# Designing a minibinder against an ATPase dynein-related AAA domain-containing protein

The target was the ATPase dynein-related AAA domain-containing protein from Negativicutes, possibly a single domain of it.

Target sequence: MPVTVQRVVETIREVEQGIEKLLLLVGGPGSGKSKVMRELAALQGWEYLDCRELMTEELLELVPKARAQEAPAIAGRVLGAKQAEVILLDGIQVLFAPVMHLEPLDLLRQLSQKFCIIAAWPGEVAGGKLVLAQTGRATPREYPLDRIRTIELD

Starting binder sequence: NRKKEALEIFEDFVESLKKYGVEVSEEKVKKDLEEVEKNPEKIQKALVGYRKALEQLDPEELEEVKKKISKALKKFDKDAGEIFEFLLFLIKHR

Predicted structure:
């Protein structure tokens, strides 16, 4: 088992015992986040979800006010349908796009109270904060790290 | 009027898909036209429902659809226009 995959497996065992069962795999473009996620899915039987495809379609159909109000229920249903002990979320940057009018980190933390989530964070940890790189109009955004567990990829 | 604007935008969109040889279900198009006529504000939902059809376009065709549809859509509903452009961006960079 690759060292990074083993670190994730060992770390999630601690994370899943907490109230917010959220682990972020942090790395920039080309860091291998999606590869690690797919390896975890294959080796552990965990469910992989790409937010760019499934969850985003239901969200894009809604006007901004309805989207913000319904996002927890939509995401909860999408994740719940997987019936998995651990959910691997890739492509979360789409939820952060300004046009979506969402608060995705808060949403992930809320969902992680019910679901055990490993999410690919496209960016870095810098100055004690989560930095999110966005595609297209690459305007980095910063979020509080708080006590969220992270594994940074090289 | 607002119904006329929404129907024209949707019809132009369907025509642009057909121009590039994308097969669309005539039953789906008819259903979506009726829904947009009944409630013009649902044009955003209708257009998002063509994601699979839009995925058949190459990047140049996607850009042409963007140019043809986005201006009128943003005039009709700014948020819908931005969502449509974001959808095309997601498809282009998948």
């Amino acid at each position: 088992m690759p060292v990074t995959v083993q670190r994730v497996v060992e770390t999630i065992r601690e994370v899943e015992q907490g109230i917010e069962k959220l682990l972020l795999l942090v790395g920039g473009p080309g860091s291998g986040k999606s590869k690690v996620m797919r390896e975890l899915a294959a080796l552990q039987g965990w469910e992989y979800l790409d937010c760019r495809e499934l969850m985003t379609e239901e969200l894009l159909e809604l006007v901004p006010k309805a989207r913000a109000q319904e996002a927890p229920a939509i995401a909860g249903r999408v994740l719940g349908a997987k019936q998995a002990e651990v959910i691997l979320l890739d492509g979360i940057q789409v939820l952060f796009a300004p046009v979506m009018h969402l608060e995705p980190l808060d949403l992930l933390r809320q969902l992680s109270q019910k679901f055990c989530i490993i999410a690919a964070w496209p960016g870095e940890v810098a100055g004690g904060k989560l930095v999110l790189a966005q595609t297209g109009r690459a305007t980095p955004r910063e979020y509080p790290l708080d006590r969220i567990r992270t594994i940074e990829l090289d | 009027n607002r119904k006329k604007e929404a129907l024209e935008i949707f019809e132009d969109f369907v025509e642009s898909l057909k121009k590039y040889g994308v097969e669309v279900s005539e039953e789906k198009v008819k259903k979506d036209l009726e829904e947009v006529e009944k409630n013009p504000e649902k044009i955003q939902k209708a257009l998002v429902g063509y994601r699979k059809a839009l995925e058949q376009l190459d990047p140049e065709e996607l850009e042409e659809v963007k140019k043809k549809i986005s201006k009128a859509l943003k005039k009709f509903d700014k948020d819908a226009g931005e969502i449509f452009e974001f959808l095309l961006f997601l498809i282009k960079h998948r």

The structures and binding effects described here are all computed estimates, and only experiments could confirm them.

## Helix 3 and the neighboring helices

The first candidate carried one mutation in the binder's helix 3, arginine 51 to glycine. In its presence, predicted binding to the target appeared diminished. The side chain of the binder's Arg51 had hydrogen-bonded to the backbone of the target's Arg52. Glycine, having no side chain, kept no steady contact there, and losing that bond probably explains the drop. The parent sequence stayed unchanged.

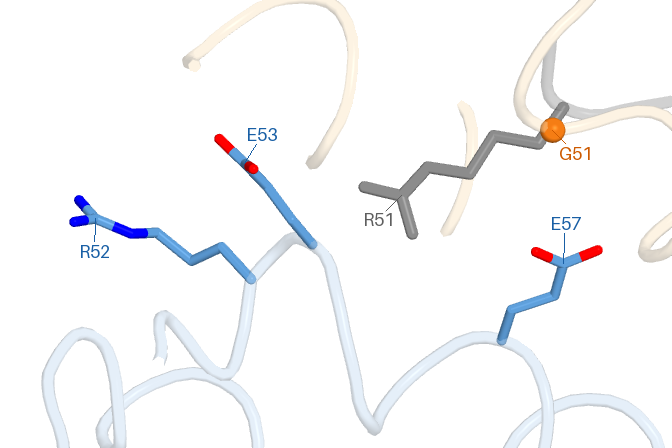
Arginine 51 to glycine in the binder, with the target's Arg52, Glu53 and Glu57. Throughout, dashed lines are the polar contacts of just the one model drawn; the discussion ignores those that don't recur across predictions.

The next candidate combined valine 48 to tyrosine in helix 3 with aspartate 79 to leucine and glutamate 82 to isoleucine in helix 5. Together, these mutations within the binding region were predicted to disfavor binding strongly. In the parent sequence, Val48 lay against the target's Leu60 and Glu61, Asp79 against Pro64, and Glu82 against Val99. The model gave no reliable placement for the variant, so its contacts cannot be read, nor can the loss be assigned to any one change. The parent sequence was kept.

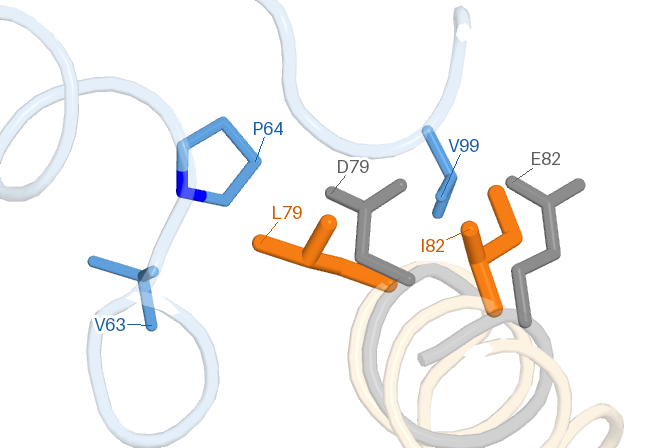
Aspartate 79 to leucine and glutamate 82 to isoleucine, with the variant laid onto the earlier design's pose and the target's Val63, Pro64 and Val99 drawn.

In helix 1, lysine 18 was changed to arginine. Predicted binding by this variant resembled that of the parent sequence. Neither side chain had a steady contact with the target, and both are positively charged, so a neutral result is unsurprising. The mutation was not carried forward.

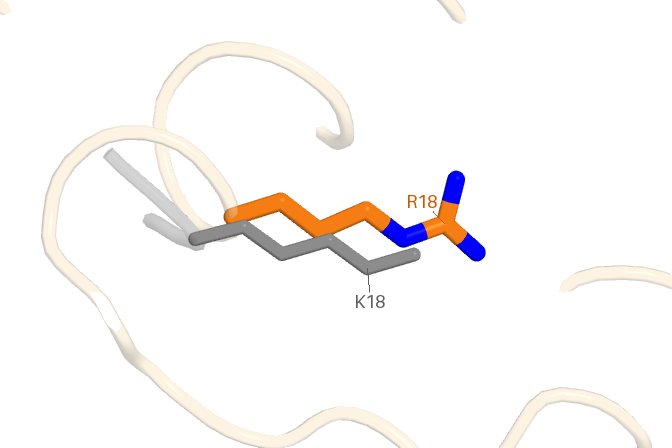
Lysine 18 to arginine in the binder, with no target residue close enough to be drawn.

## Helix 5 against Leu60, Arg67 and Val99

The following candidate changed isoleucine 83 to threonine in helix 5. Compared with the parent sequence, its predicted binding was judged better. Ile83 had rested against the target's Leu60 and Val99. Thr83 kept Leu60, gave up Val99 and formed a hydrogen bond to the target's Arg67. That polar partner for arginine may outweigh the lost greasy contact. Nearby, the binder's Leu87 gained contact with Leu60 as Phe86 lost it. This variant became the new parent sequence.

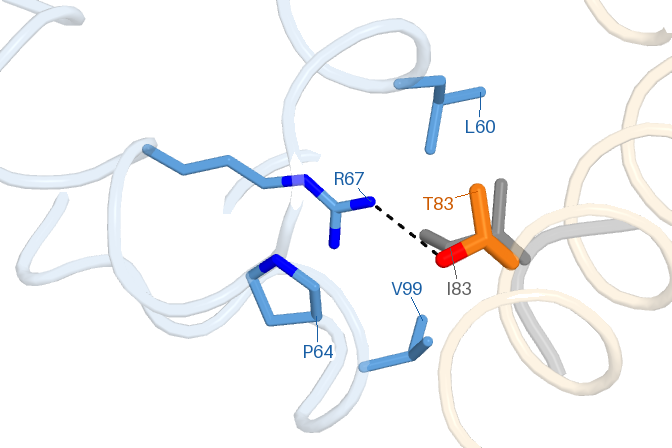
Isoleucine 83 to threonine in the binder, with the target's Leu60, Pro64, Arg67 and Val99.

Three mutations came next: glutamine 44 to isoleucine and arginine 51 to glutamate in helix 3, and leucine 90 to arginine in helix 5. Modelled affinity after this set stood far below that of the parent sequence. Gln44 had bonded to the backbone of the target's Leu60 and Leu62, Arg51 to the backbone of Arg52, and Leu90 had touched Val94. No dependable pose emerged for the variant. The set exchanged polar for greasy, positive for negative and greasy for charged, but the harm cannot be divided among them. The parent sequence remained in place.

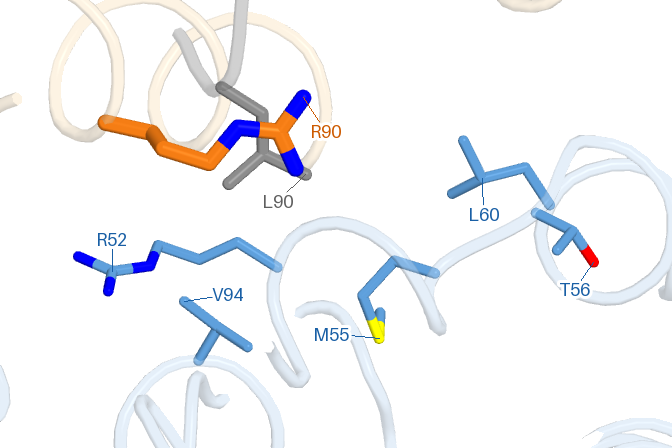
Leucine 90 to arginine in the binder, with the target's Arg52, Met55, Thr56, Leu60 and Val94.

Lysine 78 to proline was then tried in helix 5. In the presence of this mutation, predicted binding appeared diminished. Neither residue had a steady contact with the target, and no other contact changed, so the interface does not explain the result. The parent sequence did not change.

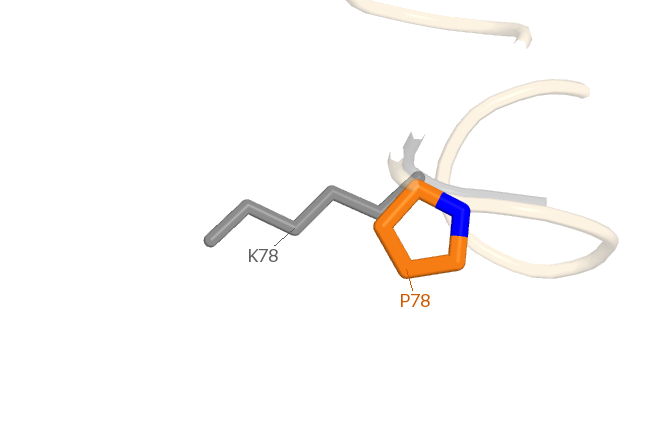
Lysine 78 to proline in the binder, with no target residue close enough to be drawn.

Phenylalanine 86 to isoleucine, also in helix 5, was predicted to disfavor binding strongly. Phe86 had covered the target's Ala97, Val99 and Met100, whereas Ile86 reached only Val99. The smaller, non-aromatic side chain probably filled this hydrophobic surface less well. New contacts from the binder's Val48 to Glu57 and Glu82 to Val99 did not make up for it. The mutation was dropped.

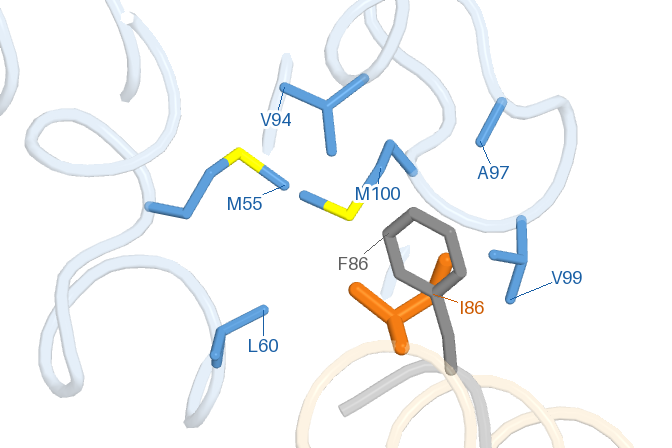
Phenylalanine 86 to isoleucine in the binder, with the target's Met55, Leu60, Val94, Ala97, Val99 and Met100.

## Gln44 and Lys45 beside Glu61

In helix 3, glutamine 44 was replaced by histidine. Predicted binding by this variant trailed that of the parent sequence by a wide margin. Gln44 had hydrogen-bonded to the backbone of the target's Leu60 and Leu62. His44 bonded instead to the backbone of Glu61 and rested against that residue. Both side chains are polar, but the ring differs in shape from glutamine's amide, which may be why the original pair of bonds was lost. The parent sequence kept Gln44.

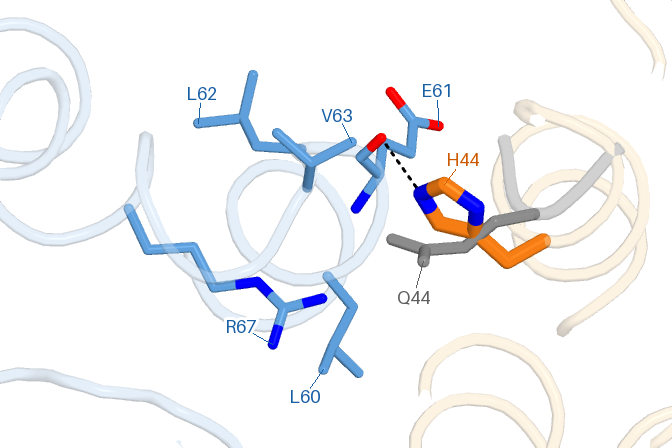
Glutamine 44 to histidine in the binder, with the target's Leu60, Glu61, Leu62, Val63 and Arg67.

Another candidate joined lysine 45 to arginine in helix 3 with aspartate 79 to glutamate and glutamate 82 to lysine in helix 5. Against the parent sequence, its predicted binding was judged worse. All three positions kept their target neighbors: Glu61 for residue 45, Pro64 for residue 79 and, only marginally, Val99 for residue 82. Contacts therefore offer no clear reason, and the three effects remain entangled. None was adopted.

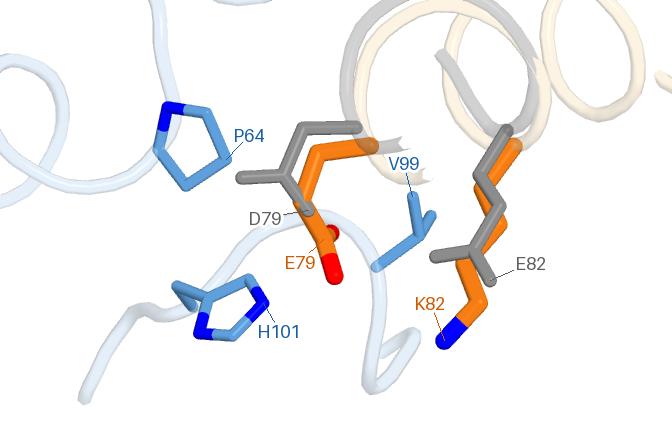
Aspartate 79 to glutamate and glutamate 82 to lysine in the binder, with the target's Pro64, Val99 and His101.

Lysine 45 to arginine was also made alone. Computed affinity after this mutation stood below that of the parent sequence. Arginine kept both the positive charge and the contact with the target's Glu61, so the listed contacts do not account for the loss. It does suggest that this change contributed to the previous candidate's deficit. Lys45 was retained.

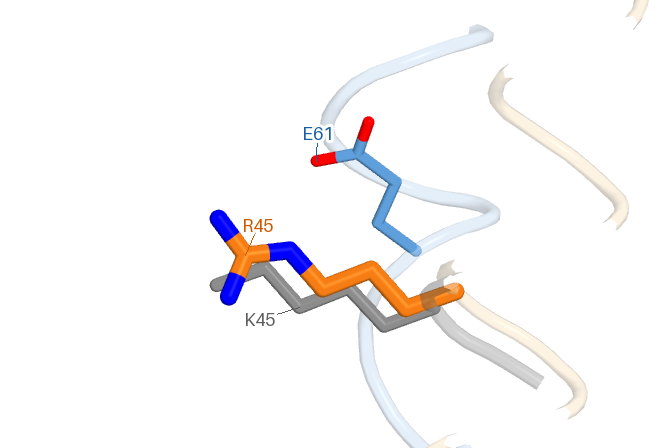
Lysine 45 to arginine in the binder, with the target's Glu61.

## Phe86 and Leu87 on the hydrophobic surface

The next set was glutamine 44 to tyrosine, phenylalanine 86 to alanine and leucine 87 to glutamate. With all three present, predicted binding appeared greatly diminished. Besides the roles of Gln44 and Phe86 already described, Leu87 had touched the target's Leu60. The variant's pose was too uncertain to interpret. Shrinking Phe86 and placing a charge at 87 would both be expected to weaken hydrophobic contact, though their shares cannot be separated. The parent sequence stood.

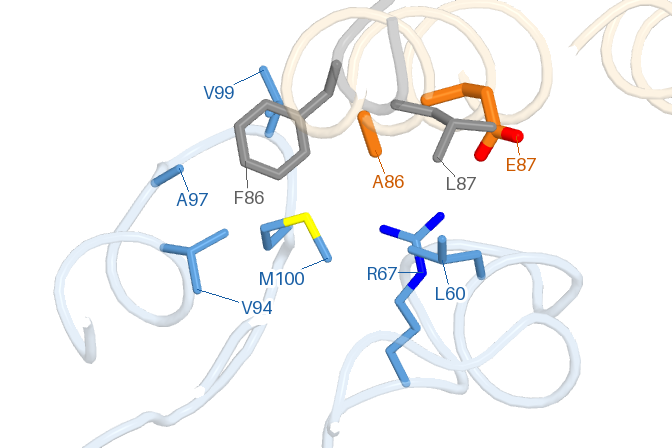
Phenylalanine 86 to alanine and leucine 87 to glutamate in the binder, with the target's Leu60, Arg67, Val94, Ala97, Val99 and Met100.

Leucine 87 to phenylalanine, tested singly, was predicted to disfavor binding strongly. Phe87 still touched the target's Leu60, but the binder's Val48 lost its contact with Leu60, and Arg51 lost its bond to the backbone of Arg52. The bulkier ring may have disturbed these neighbors. Leu87 was kept.

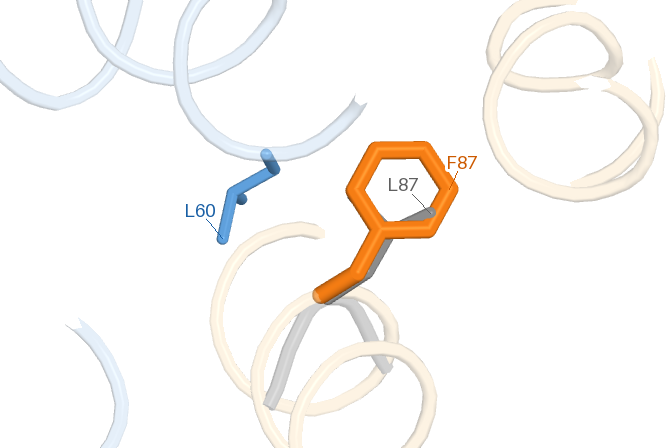
Leucine 87 to phenylalanine in the binder, with the target's Leu60.

A further candidate combined valine 48 to phenylalanine, arginine 51 to leucine and phenylalanine 86 to tyrosine. Its predicted binding fell far short of the parent sequence's. The three original residues had met Leu60 and Glu61, the backbone of Arg52, and the Ala97, Val99 and Met100 surface, respectively. The variant had no trustworthy pose. Leucine cannot replace arginine's side-chain hydrogen bond, but that need not be the main cause. The parent sequence was unchanged.

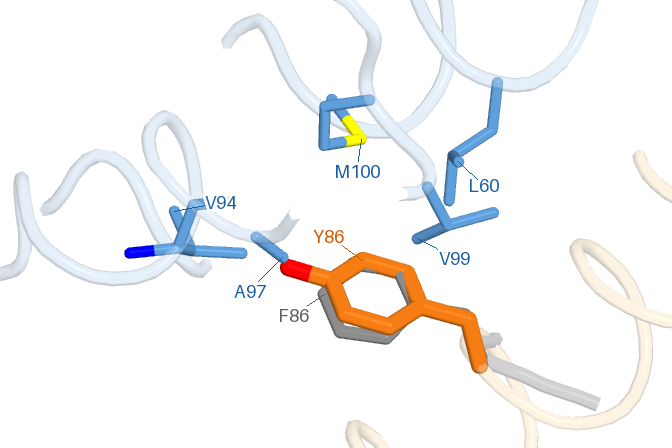
Phenylalanine 86 to tyrosine, with the variant laid onto the earlier design's pose and the target's Leu60, Val94, Ala97, Val99 and Met100 drawn.

## Positions outside the contact surface, and residues 83 and 86

Glutamate 8 to lysine and lysine 18 to arginine in helix 1 were combined with lysine 78 to proline in helix 5. Compared with the parent sequence, this variant's predicted binding was judged better. None of the three positions had a steady target contact before or after. Elsewhere, Gln44 added a bond to the backbone of the target's Glu61, Val48 reached Glu57, and Arg51 shifted its bond from the backbone of Arg52 to that of Met55. Thr83 and Leu87 lost contact with Leu60. These mixed shifts do not establish a cause, and the credit belongs to the set. All three mutations entered the new parent sequence.

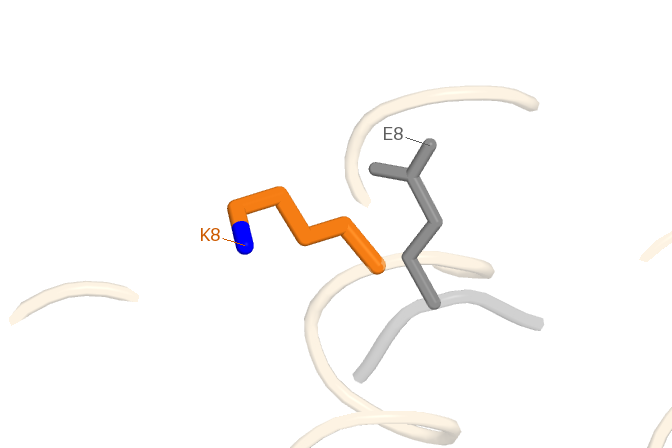
Glutamate 8 to lysine in the binder, with no target residue close enough to be drawn.

The next candidate reversed three earlier changes: arginine 18 to lysine, proline 78 to lysine and threonine 83 to isoleucine. Predicted affinity stood far below that of the parent sequence. Ile83 regained the target's Leu60 and Val99 but lost the hydrogen bond to Arg67. That loss may have contributed, although the other two reversals prevent a firm assignment. The parent sequence kept Arg18, Pro78 and Thr83.

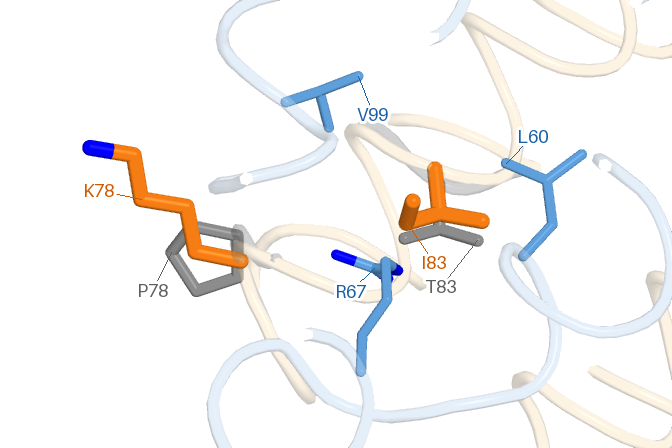
Threonine 83 to isoleucine and proline 78 to lysine in the binder, with the target's Leu60, Arg67 and Val99.

Glycine 49 to glutamate, arginine 51 to lysine and phenylalanine 86 to lysine were then introduced together. In their presence, predicted binding appeared greatly diminished. Gly49 had sat at the edge of contact with the target's Glu57, Arg51 had touched Glu57 and bonded to the backbone of Met55, and Phe86 had covered Met55, Ala97, Val99 and Met100. No reliable pose was obtained. A charged lysine suits that last, hydrophobic surface poorly, but the set does not isolate its effect. The parent sequence was retained.

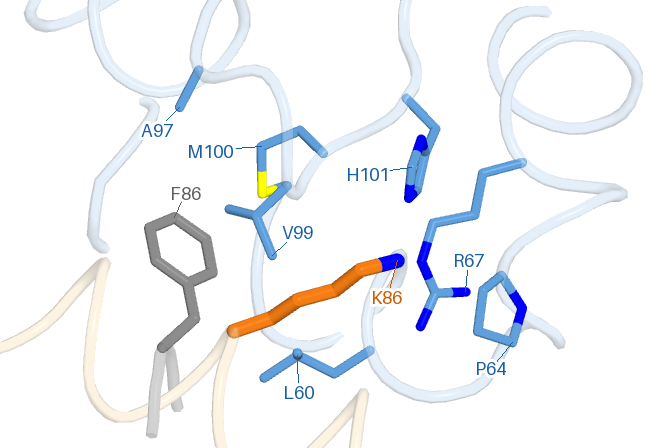
Phenylalanine 86 to lysine in the binder, with the target's Leu60, Pro64, Arg67, Ala97, Val99, Met100 and His101.

The best design therefore carried glutamate 8 to lysine, lysine 18 to arginine, lysine 78 to proline and isoleucine 83 to threonine. Its predicted binding was far better than that of the starting design.

Best binder sequence: NRKKEALKIFEDFVESLRKYGVEVSEEKVKKDLEEVEKNPEKIQKALVGYRKALEQLDPEELEEVKKKISKALKKFDPDAGETFEFLLFLIKHR

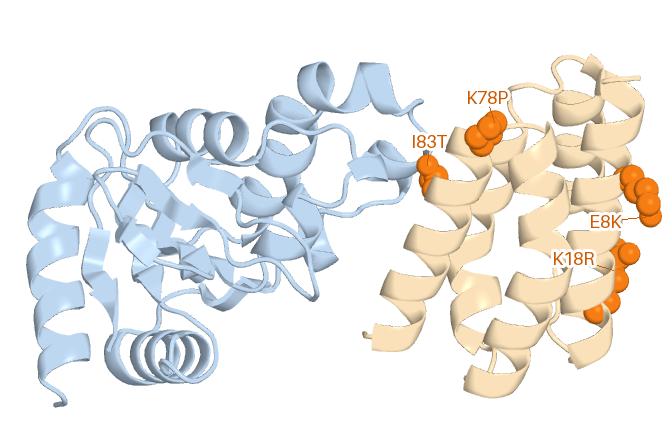
The whole complex, with the target in pale blue, the binder in pale orange and the side chains that differ from the start as orange spheres.

## What this target wants from a binder

The predictions favored a large aromatic side chain at binder position 86, against the target's Met55, Ala97, Val99 and Met100. Phenylalanine outperformed isoleucine directly; alanine, tyrosine and lysine failed only within sets. Leucine suited position 87 better than bulkier phenylalanine.

On helix 3, the predictions favored glutamine at 44, bonding to the backbone around Leu60 to Leu62, and arginine at 51, bonding to the backbone of Arg52 or Met55. Histidine at 44 and glycine at 51 were each worse alone. Lysine was preferred over arginine at 45, beside Glu61, for reasons the contacts do not show. Compact valine at 48 remained the safer choice, since tyrosine and phenylalanine were tried only in failing sets.

At 83, a small polar threonine that can bond to Arg67 was favored over isoleucine. Aspartate 79, glutamate 82 and leucine 90 were best left alone, though no single mutation tested them. Away from the contact surface, lysine 8, arginine 18 and proline 78 were favored as a set: arginine 18 was neutral alone, proline 78 was harmful alone in an earlier parent sequence, and lysine 8 was never isolated.